# Side-chain swaps in a minibinder against a Bacteroidota glyoxalase superfamily protein

The target was a Glyoxalase/Bleomycin resistance protein/Dioxygenase superfamily protein from Bacteroidota, or possibly one domain of it.

Target sequence: MTINHLNLVVPDVSKAATFFETYFNFHCDIVKGDNQIAVLTNKEKFSLVIMGSKTGDINYPAAFHTGFILDSPEAVDALHKKLADGNISVPEVPKKIRNSYGFYFYFDNLFIEVGHYLN

Starting binder sequence: SMTEQEEQFDFVRFFMEFAVRKYRKEGYSVEEARRRATAFVKSIFLGYFGLDKAANFDKFAKEVQAELDQ

All structures and outcomes described here were predicted by computation, and none was measured in the laboratory.

## Tyrosine 48 to leucine

The first round swapped the binder's tyrosine 48 to leucine, and the variant ranked far worse than the starting design. Tyr48, in helix 2, had hydrogen-bonded to target Gln36 and lain against Gln36, Ile37, Met51 and Lys54. With leucine, the binder could not be placed reliably on the target, suggesting that a smaller aliphatic side chain could not replace the ring.

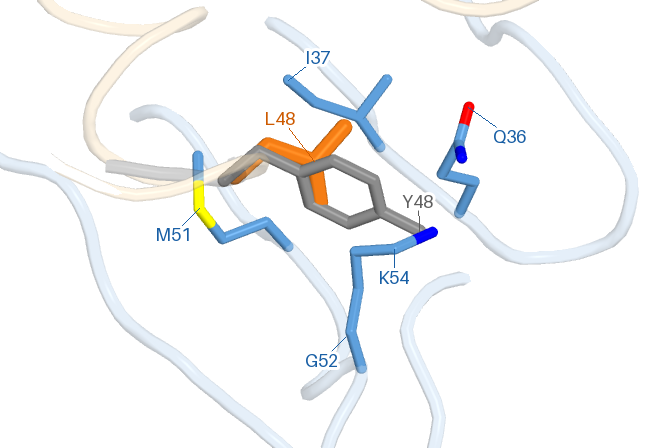
Tyrosine 48 (gray) to leucine (orange), with target Gln36, Ile37, Met51, Gly52 and Lys54 in blue. Only one of the repeated predictions is pictured each time, with dashes for its possible hydrogen bonds; the text goes by what most predictions agree on, which may be fewer bonds.

## Tyrosine 48 to tryptophan

Swapping tyrosine 48 to tryptophan ranked better, and this variant became the incumbent, the design on which further swaps were made. Trp48 kept the tyrosine's target neighbors and also reached Gly52. The hydrogen bond to target Gln36 disappeared, as did binder Glu7's salt bridge to target Lys54, binder Phe11's contact with target Lys32 and binder Ser43's hydrogen bond to target His5. The broader ring apparently outweighed these losses.

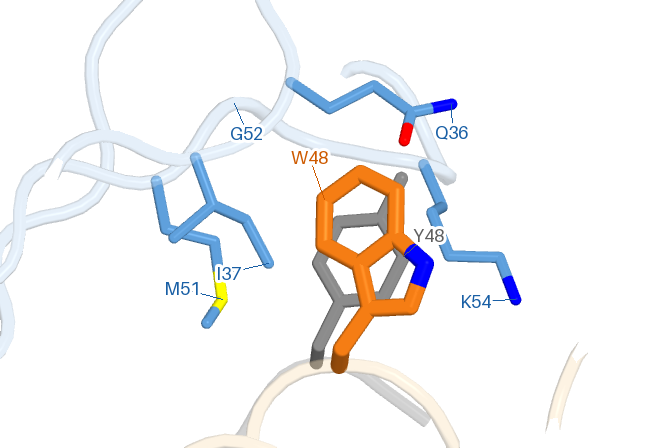
Tyrosine 48 to tryptophan, beside target Gln36, Ile37, Met51, Gly52 and Lys54.

## Phenylalanine 11 to glutamine

Changing phenylalanine 11 to glutamine in helix 1 ranked higher than the incumbent and was carried forward. Phe11 had rested on target Ile37, whereas Gln11 lay against target Lys32. A slimmer, flexible side chain may have fitted more easily alongside the lysine's long hydrocarbon stem.

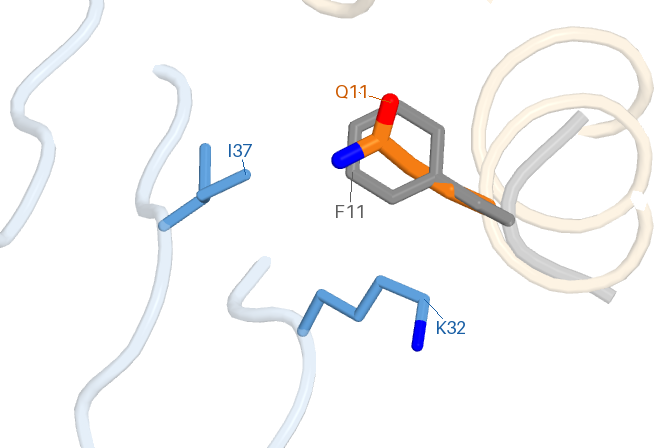
Phenylalanine 11 to glutamine, with target Lys32 and Ile37.

## Phenylalanine 18 to tyrosine

The swap of phenylalanine 18 to tyrosine was computed to be favorable, and it joined Trp48 and Gln11 in the incumbent. This helix 1 ring stayed against target Asp29, Ile30 and Val39 and gained a hydrogen bond to Asp29. The benefit probably came from offering the carboxylate a hydroxyl donor without sacrificing aromatic packing.

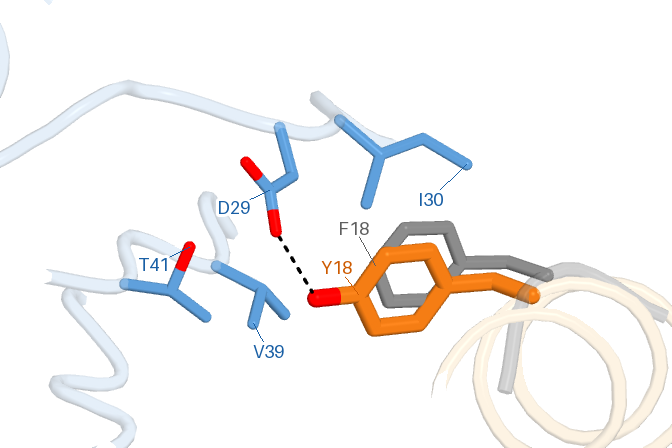
Phenylalanine 18 to tyrosine, near target Asp29, Ile30, Val39 and Thr41.

## Glutamine 65 to leucine

Swapping glutamine 65 to leucine left the ranking about the same and was not kept. Neither side chain engaged the target steadily from this helix 3 position. Elsewhere, binder Phe15 gained a contact with target Ile30, to no evident benefit.

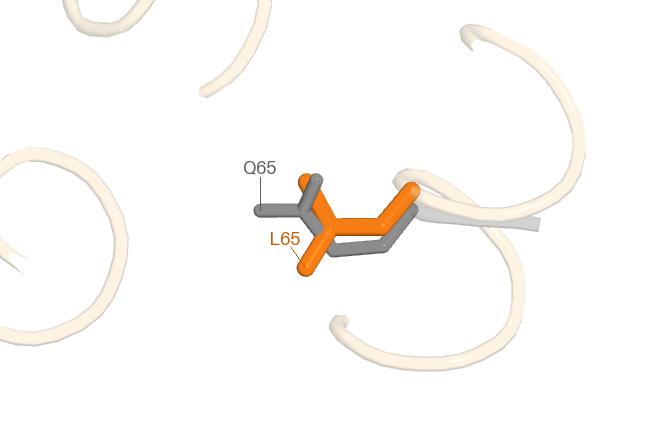
Glutamine 65 to leucine, with no target residue close enough to draw.

## Glutamine 11 to leucine

The change of glutamine 11 to leucine ranked about level with the incumbent, so glutamine stayed. Leucine leaned on target Lys32 as glutamine had, and binder Phe15 picked up target Ile30. The tie suggested that glutamine's earlier advantage over phenylalanine owed more to size or shape than to its polar amide.

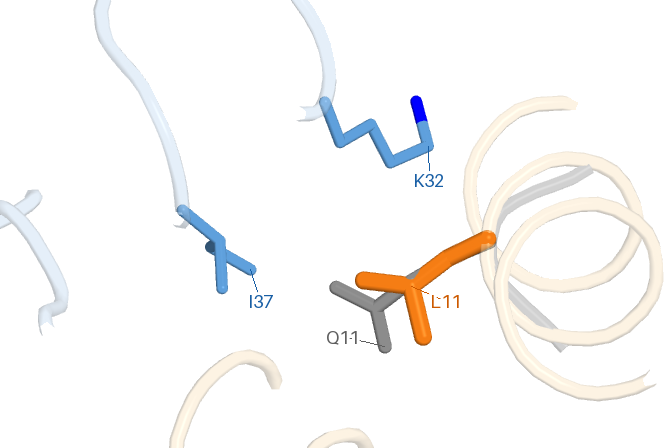
Glutamine 11 to leucine, beside target Lys32 and Ile37.

## Serine 43 to histidine

Serine 43 to histidine, in helix 2, ranked lower and was dropped. In the incumbent, Ser43 only grazed target His5, and histidine made similarly marginal contact with target His5 and Asn7. These faint contacts did not explain the decline.

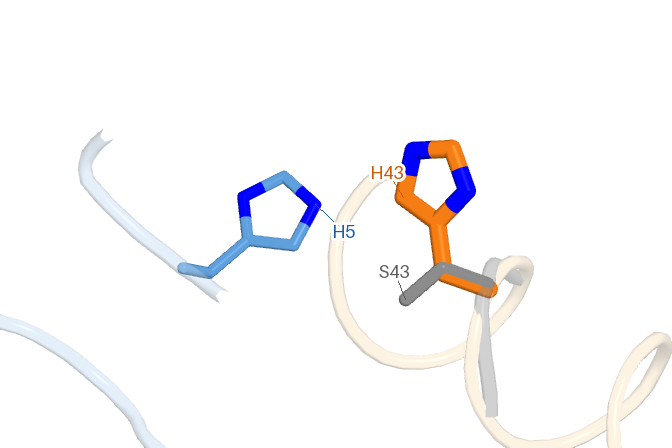
Serine 43 to histidine, next to target His5.

## Tyrosine 28 to phenylalanine

The ranking was essentially unchanged by swapping tyrosine 28 to phenylalanine, and the incumbent stood. Position 28 lay in a binder loop and had no lasting contact with the target, with or without the hydroxyl.

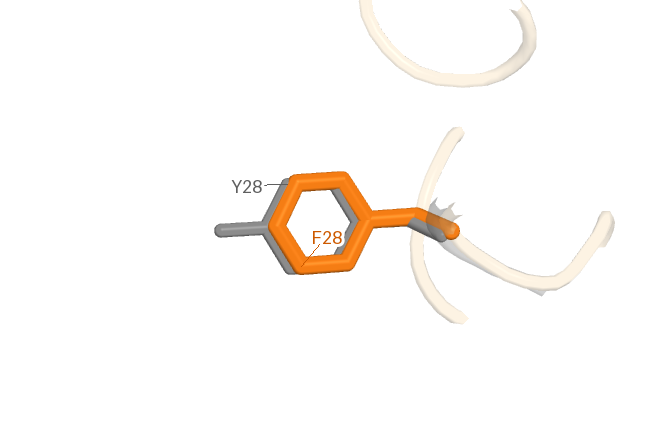
Tyrosine 28 to phenylalanine, with no target residue near enough to show.

## Phenylalanine 15 to tyrosine

Changing phenylalanine 15 to tyrosine in helix 1 was computed to be unfavorable, and phenylalanine was retained. Phe15 had nestled against target Lys32, Ile37 and Val39. Tyrosine kept these partners, added Ile30 and hydrogen-bonded to the target backbone at Lys32 and Ile37, so the contacts alone did not account for the result. Possibly the new bonds failed to repay the cost of stripping water from the hydroxyl.

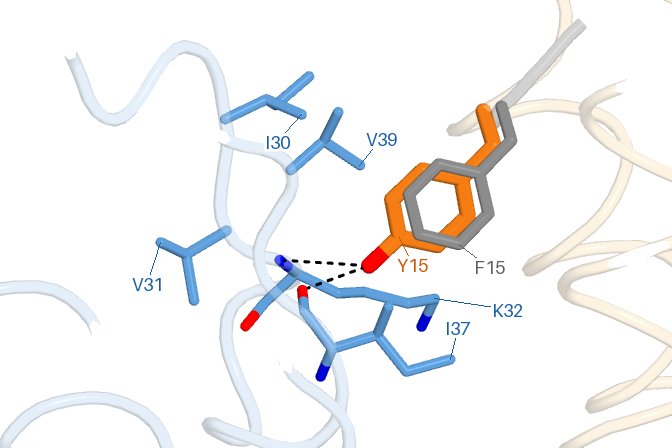
Phenylalanine 15 to tyrosine, among target Ile30, Val31, Lys32, Ile37 and Val39.

## Tryptophan 48 to glutamate

The swap of tryptophan 48 to glutamate ranked far lower than the incumbent and was discarded. Glu48 stayed against target Lys54 and formed a salt bridge with it, but gave up Gln36, Ile37, Met51 and Gly52. Charge pairing seemed a poor substitute for a broad ring covering this partly hydrophobic patch.

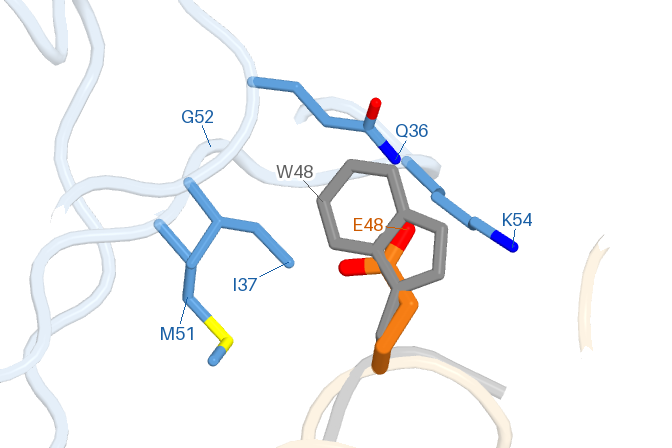
Tryptophan 48 to glutamate, with target Gln36, Ile37, Met51, Gly52 and Lys54.

## Tyrosine 18 to aspartate

Tyrosine 18 to aspartate ranked far worse, leaving the incumbent in place. Asp18 still touched target Ile30 but lost the packing with Asp29 and Val39, along with the hydrogen bond. Binder Phe15 gained contact with the same isoleucine. The missing ring probably mattered most, although repulsion from target Asp29 may have added to the penalty.

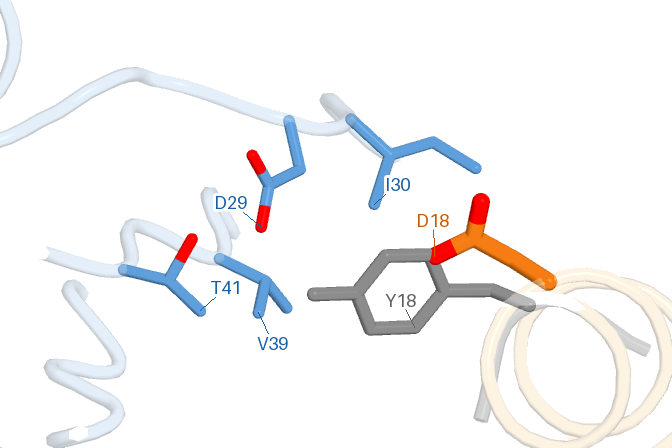
Tyrosine 18 to aspartate, near target Asp29, Ile30, Val39 and Thr41.

## Glutamate 7 to alanine

Trimming glutamate 7 to alanine in helix 1 was computed to be roughly neutral and was not adopted. Glu7, whose salt bridge had vanished when Trp48 arrived, merely brushed target Gln36, and alanine made no persistent contact. Binder Gln11 also lost touch with target Lys32, suggesting that neither interaction contributed much.

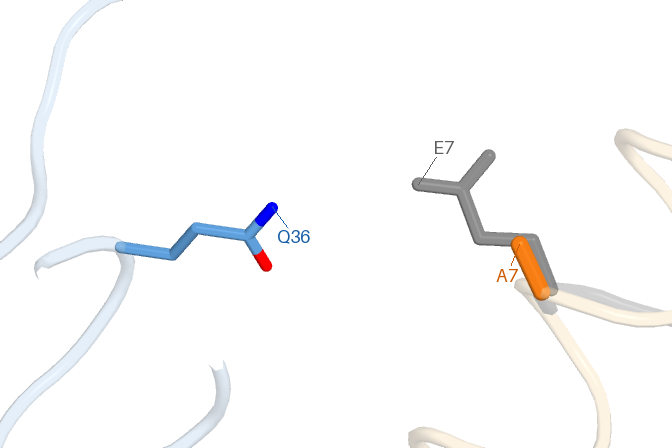
Glutamate 7 to alanine, beside target Gln36.

## Tyrosine 18 to histidine

This round swapped tyrosine 18 to histidine, which ranked worse and was set aside. His18 remained against target Asp29 and Ile30 but lost the hydrogen bond and no longer reached Val39, while binder Phe15 gained target Ile30. The smaller, more polar ring appeared to do only part of tyrosine's job.

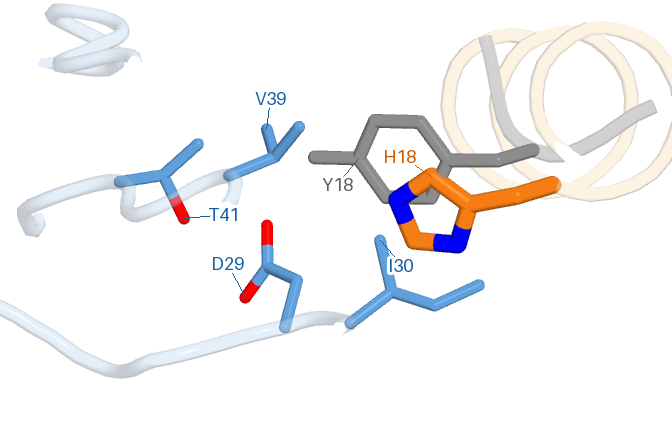
Tyrosine 18 to histidine, with target Asp29, Ile30, Val39 and Thr41.

## Phenylalanine 40 to valine

Changing phenylalanine 40 to valine was computed to be strongly unfavorable, so the incumbent remained. From helix 2, Phe40 had covered target Val39, Ser47 and Val49, whereas valine, presumably too short to span the gap, held no steady contact. Elsewhere, binder Phe15 gained target Ile30, and binder Glu26 traded its packing against target Lys45 for a salt bridge. These changes did not make up the loss.

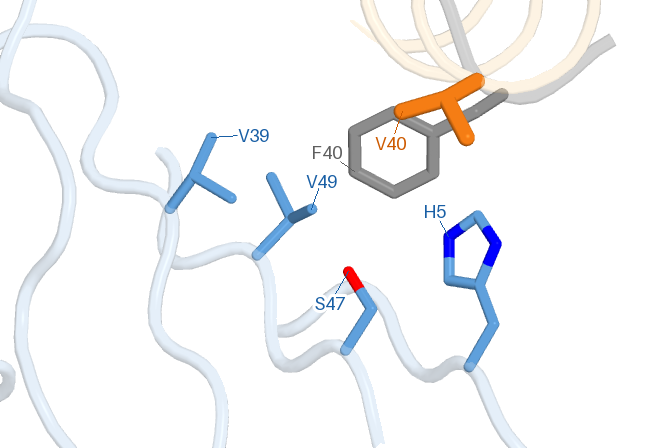
Phenylalanine 40 to valine, facing target His5, Val39, Ser47 and Val49.

## Phenylalanine 15 to arginine

The variant changing phenylalanine 15 to arginine ranked far lower and was not kept. Phe15 had sat against target Lys32, Ile37 and Val39, but with arginine no dependable binding arrangement was predicted. A positive charge was probably ill suited to a site lined by hydrophobic side chains and a lysine.

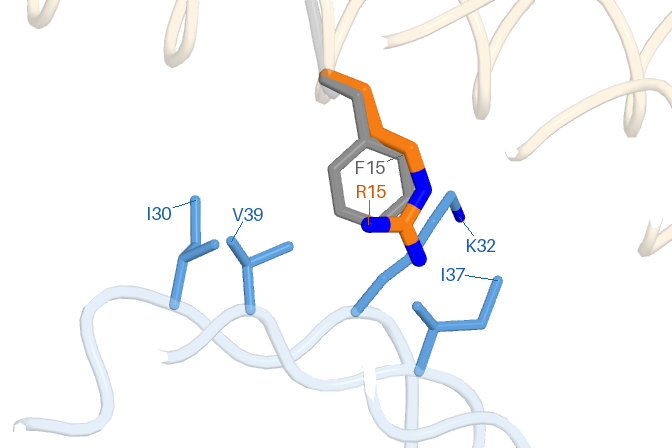
Phenylalanine 15 to arginine, laid onto the incumbent's pose, with target Ile30, Lys32, Ile37 and Val39.

## Tyrosine 18 to glycine

Swapping tyrosine 18 to glycine ranked far worse, and tyrosine stayed. The interactions with target Asp29 and Val39 were lost, leaving only a glancing contact with Ile30, which binder Phe15 now also touched. Besides removing the ring, glycine may have loosened helix 1 through its backbone flexibility.

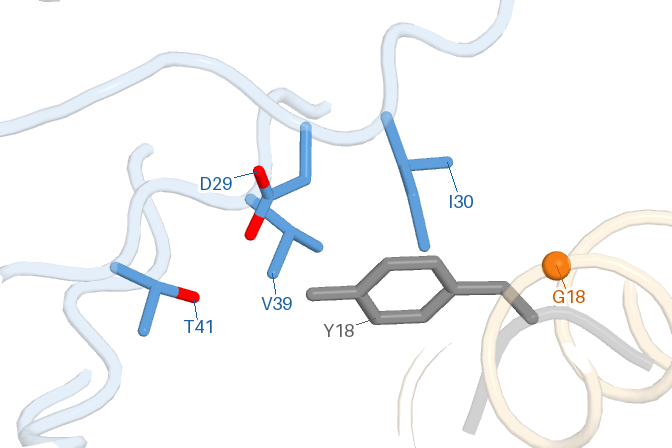
Tyrosine 18 to glycine, near target Asp29, Ile30, Val39 and Thr41.

## Tyrosine 18 to threonine

Tyrosine 18 to threonine was computed to be highly unfavorable and was dropped. Thr18 kept target Ile30 but lost Asp29 and Val39. Binder Phe15 gained target Ile30, while binder Gln11 and Glu26 lost their packing against target Lys32 and Lys45, respectively. A hydroxyl apparently helped little without a ring to carry it toward the target's aspartate.

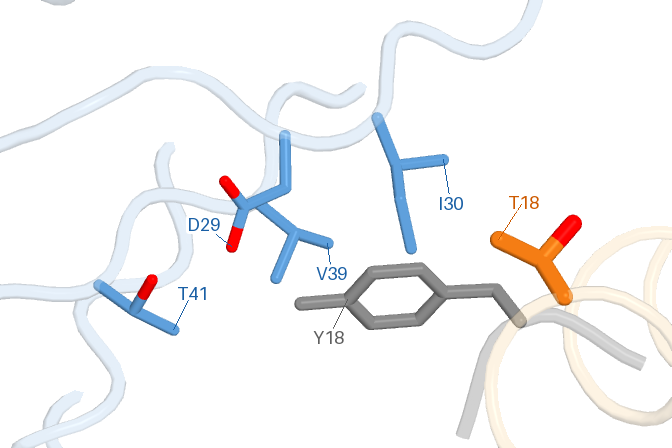
Tyrosine 18 to threonine, beside target Asp29, Ile30, Val39 and Thr41.

## Valine 20 to leucine

The swap of valine 20 to leucine ranked about the same as the incumbent, which was retained. Although position 20 shared helix 1 with several interface residues, neither side chain made sustained contact with the target.

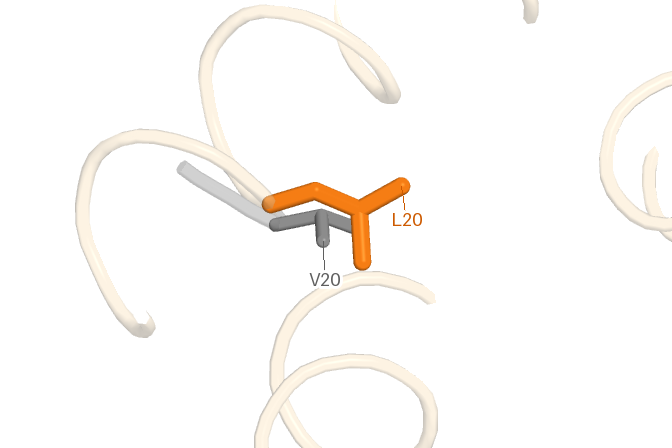
Valine 20 to leucine, with no target residue close enough to appear.

## Gln11, Tyr18 and Trp48 together

The best design overall combined phenylalanine 11 to glutamine, phenylalanine 18 to tyrosine and tyrosine 48 to tryptophan. It ranked far better than the start, and its interface was predicted with confidence.

Final binder sequence: SMTEQEEQFDQVRFFMEYAVRKYRKEGYSVEEARRRATAFVKSIFLGWFGLDKAANFDKFAKEVQAELDQ

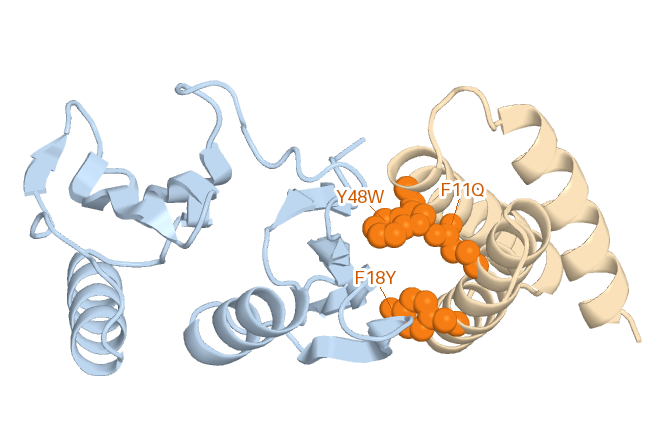
The final complex, with the target in pale blue, the binder in pale orange and the side chains that differ from the start as orange spheres.

The predictions favored aromatic side chains from helices 1 and 2 laid across the target's strands. The preferred binder residues were tryptophan at 48, over target Ile37 and Met51; tyrosine at 18, reaching target Val39 and hydrogen-bonding to Asp29; phenylalanine at 15, against target Lys32, Ile37 and Val39; and phenylalanine at 40, over target Val39, Ser47 and Val49. At binder position 11, glutamine and leucine served about equally well.

Binder Asp10 formed a salt bridge with target Lys32, and binder Phe14, Glu26 and Ile44 supplied further packing, but these positions were never varied. The swaps tried at binder positions 7, 20, 28 and 65 made little difference.

The predictions disfavored smaller side chains at binder positions 18, 40 and 48, the charged residues tried at 15, 18 and 48, tyrosine at 15 and histidine at 43. An added hydrogen bond or salt bridge did not by itself ensure a higher rank: the same hydroxyl that was favorable at position 18 was unfavorable at position 15.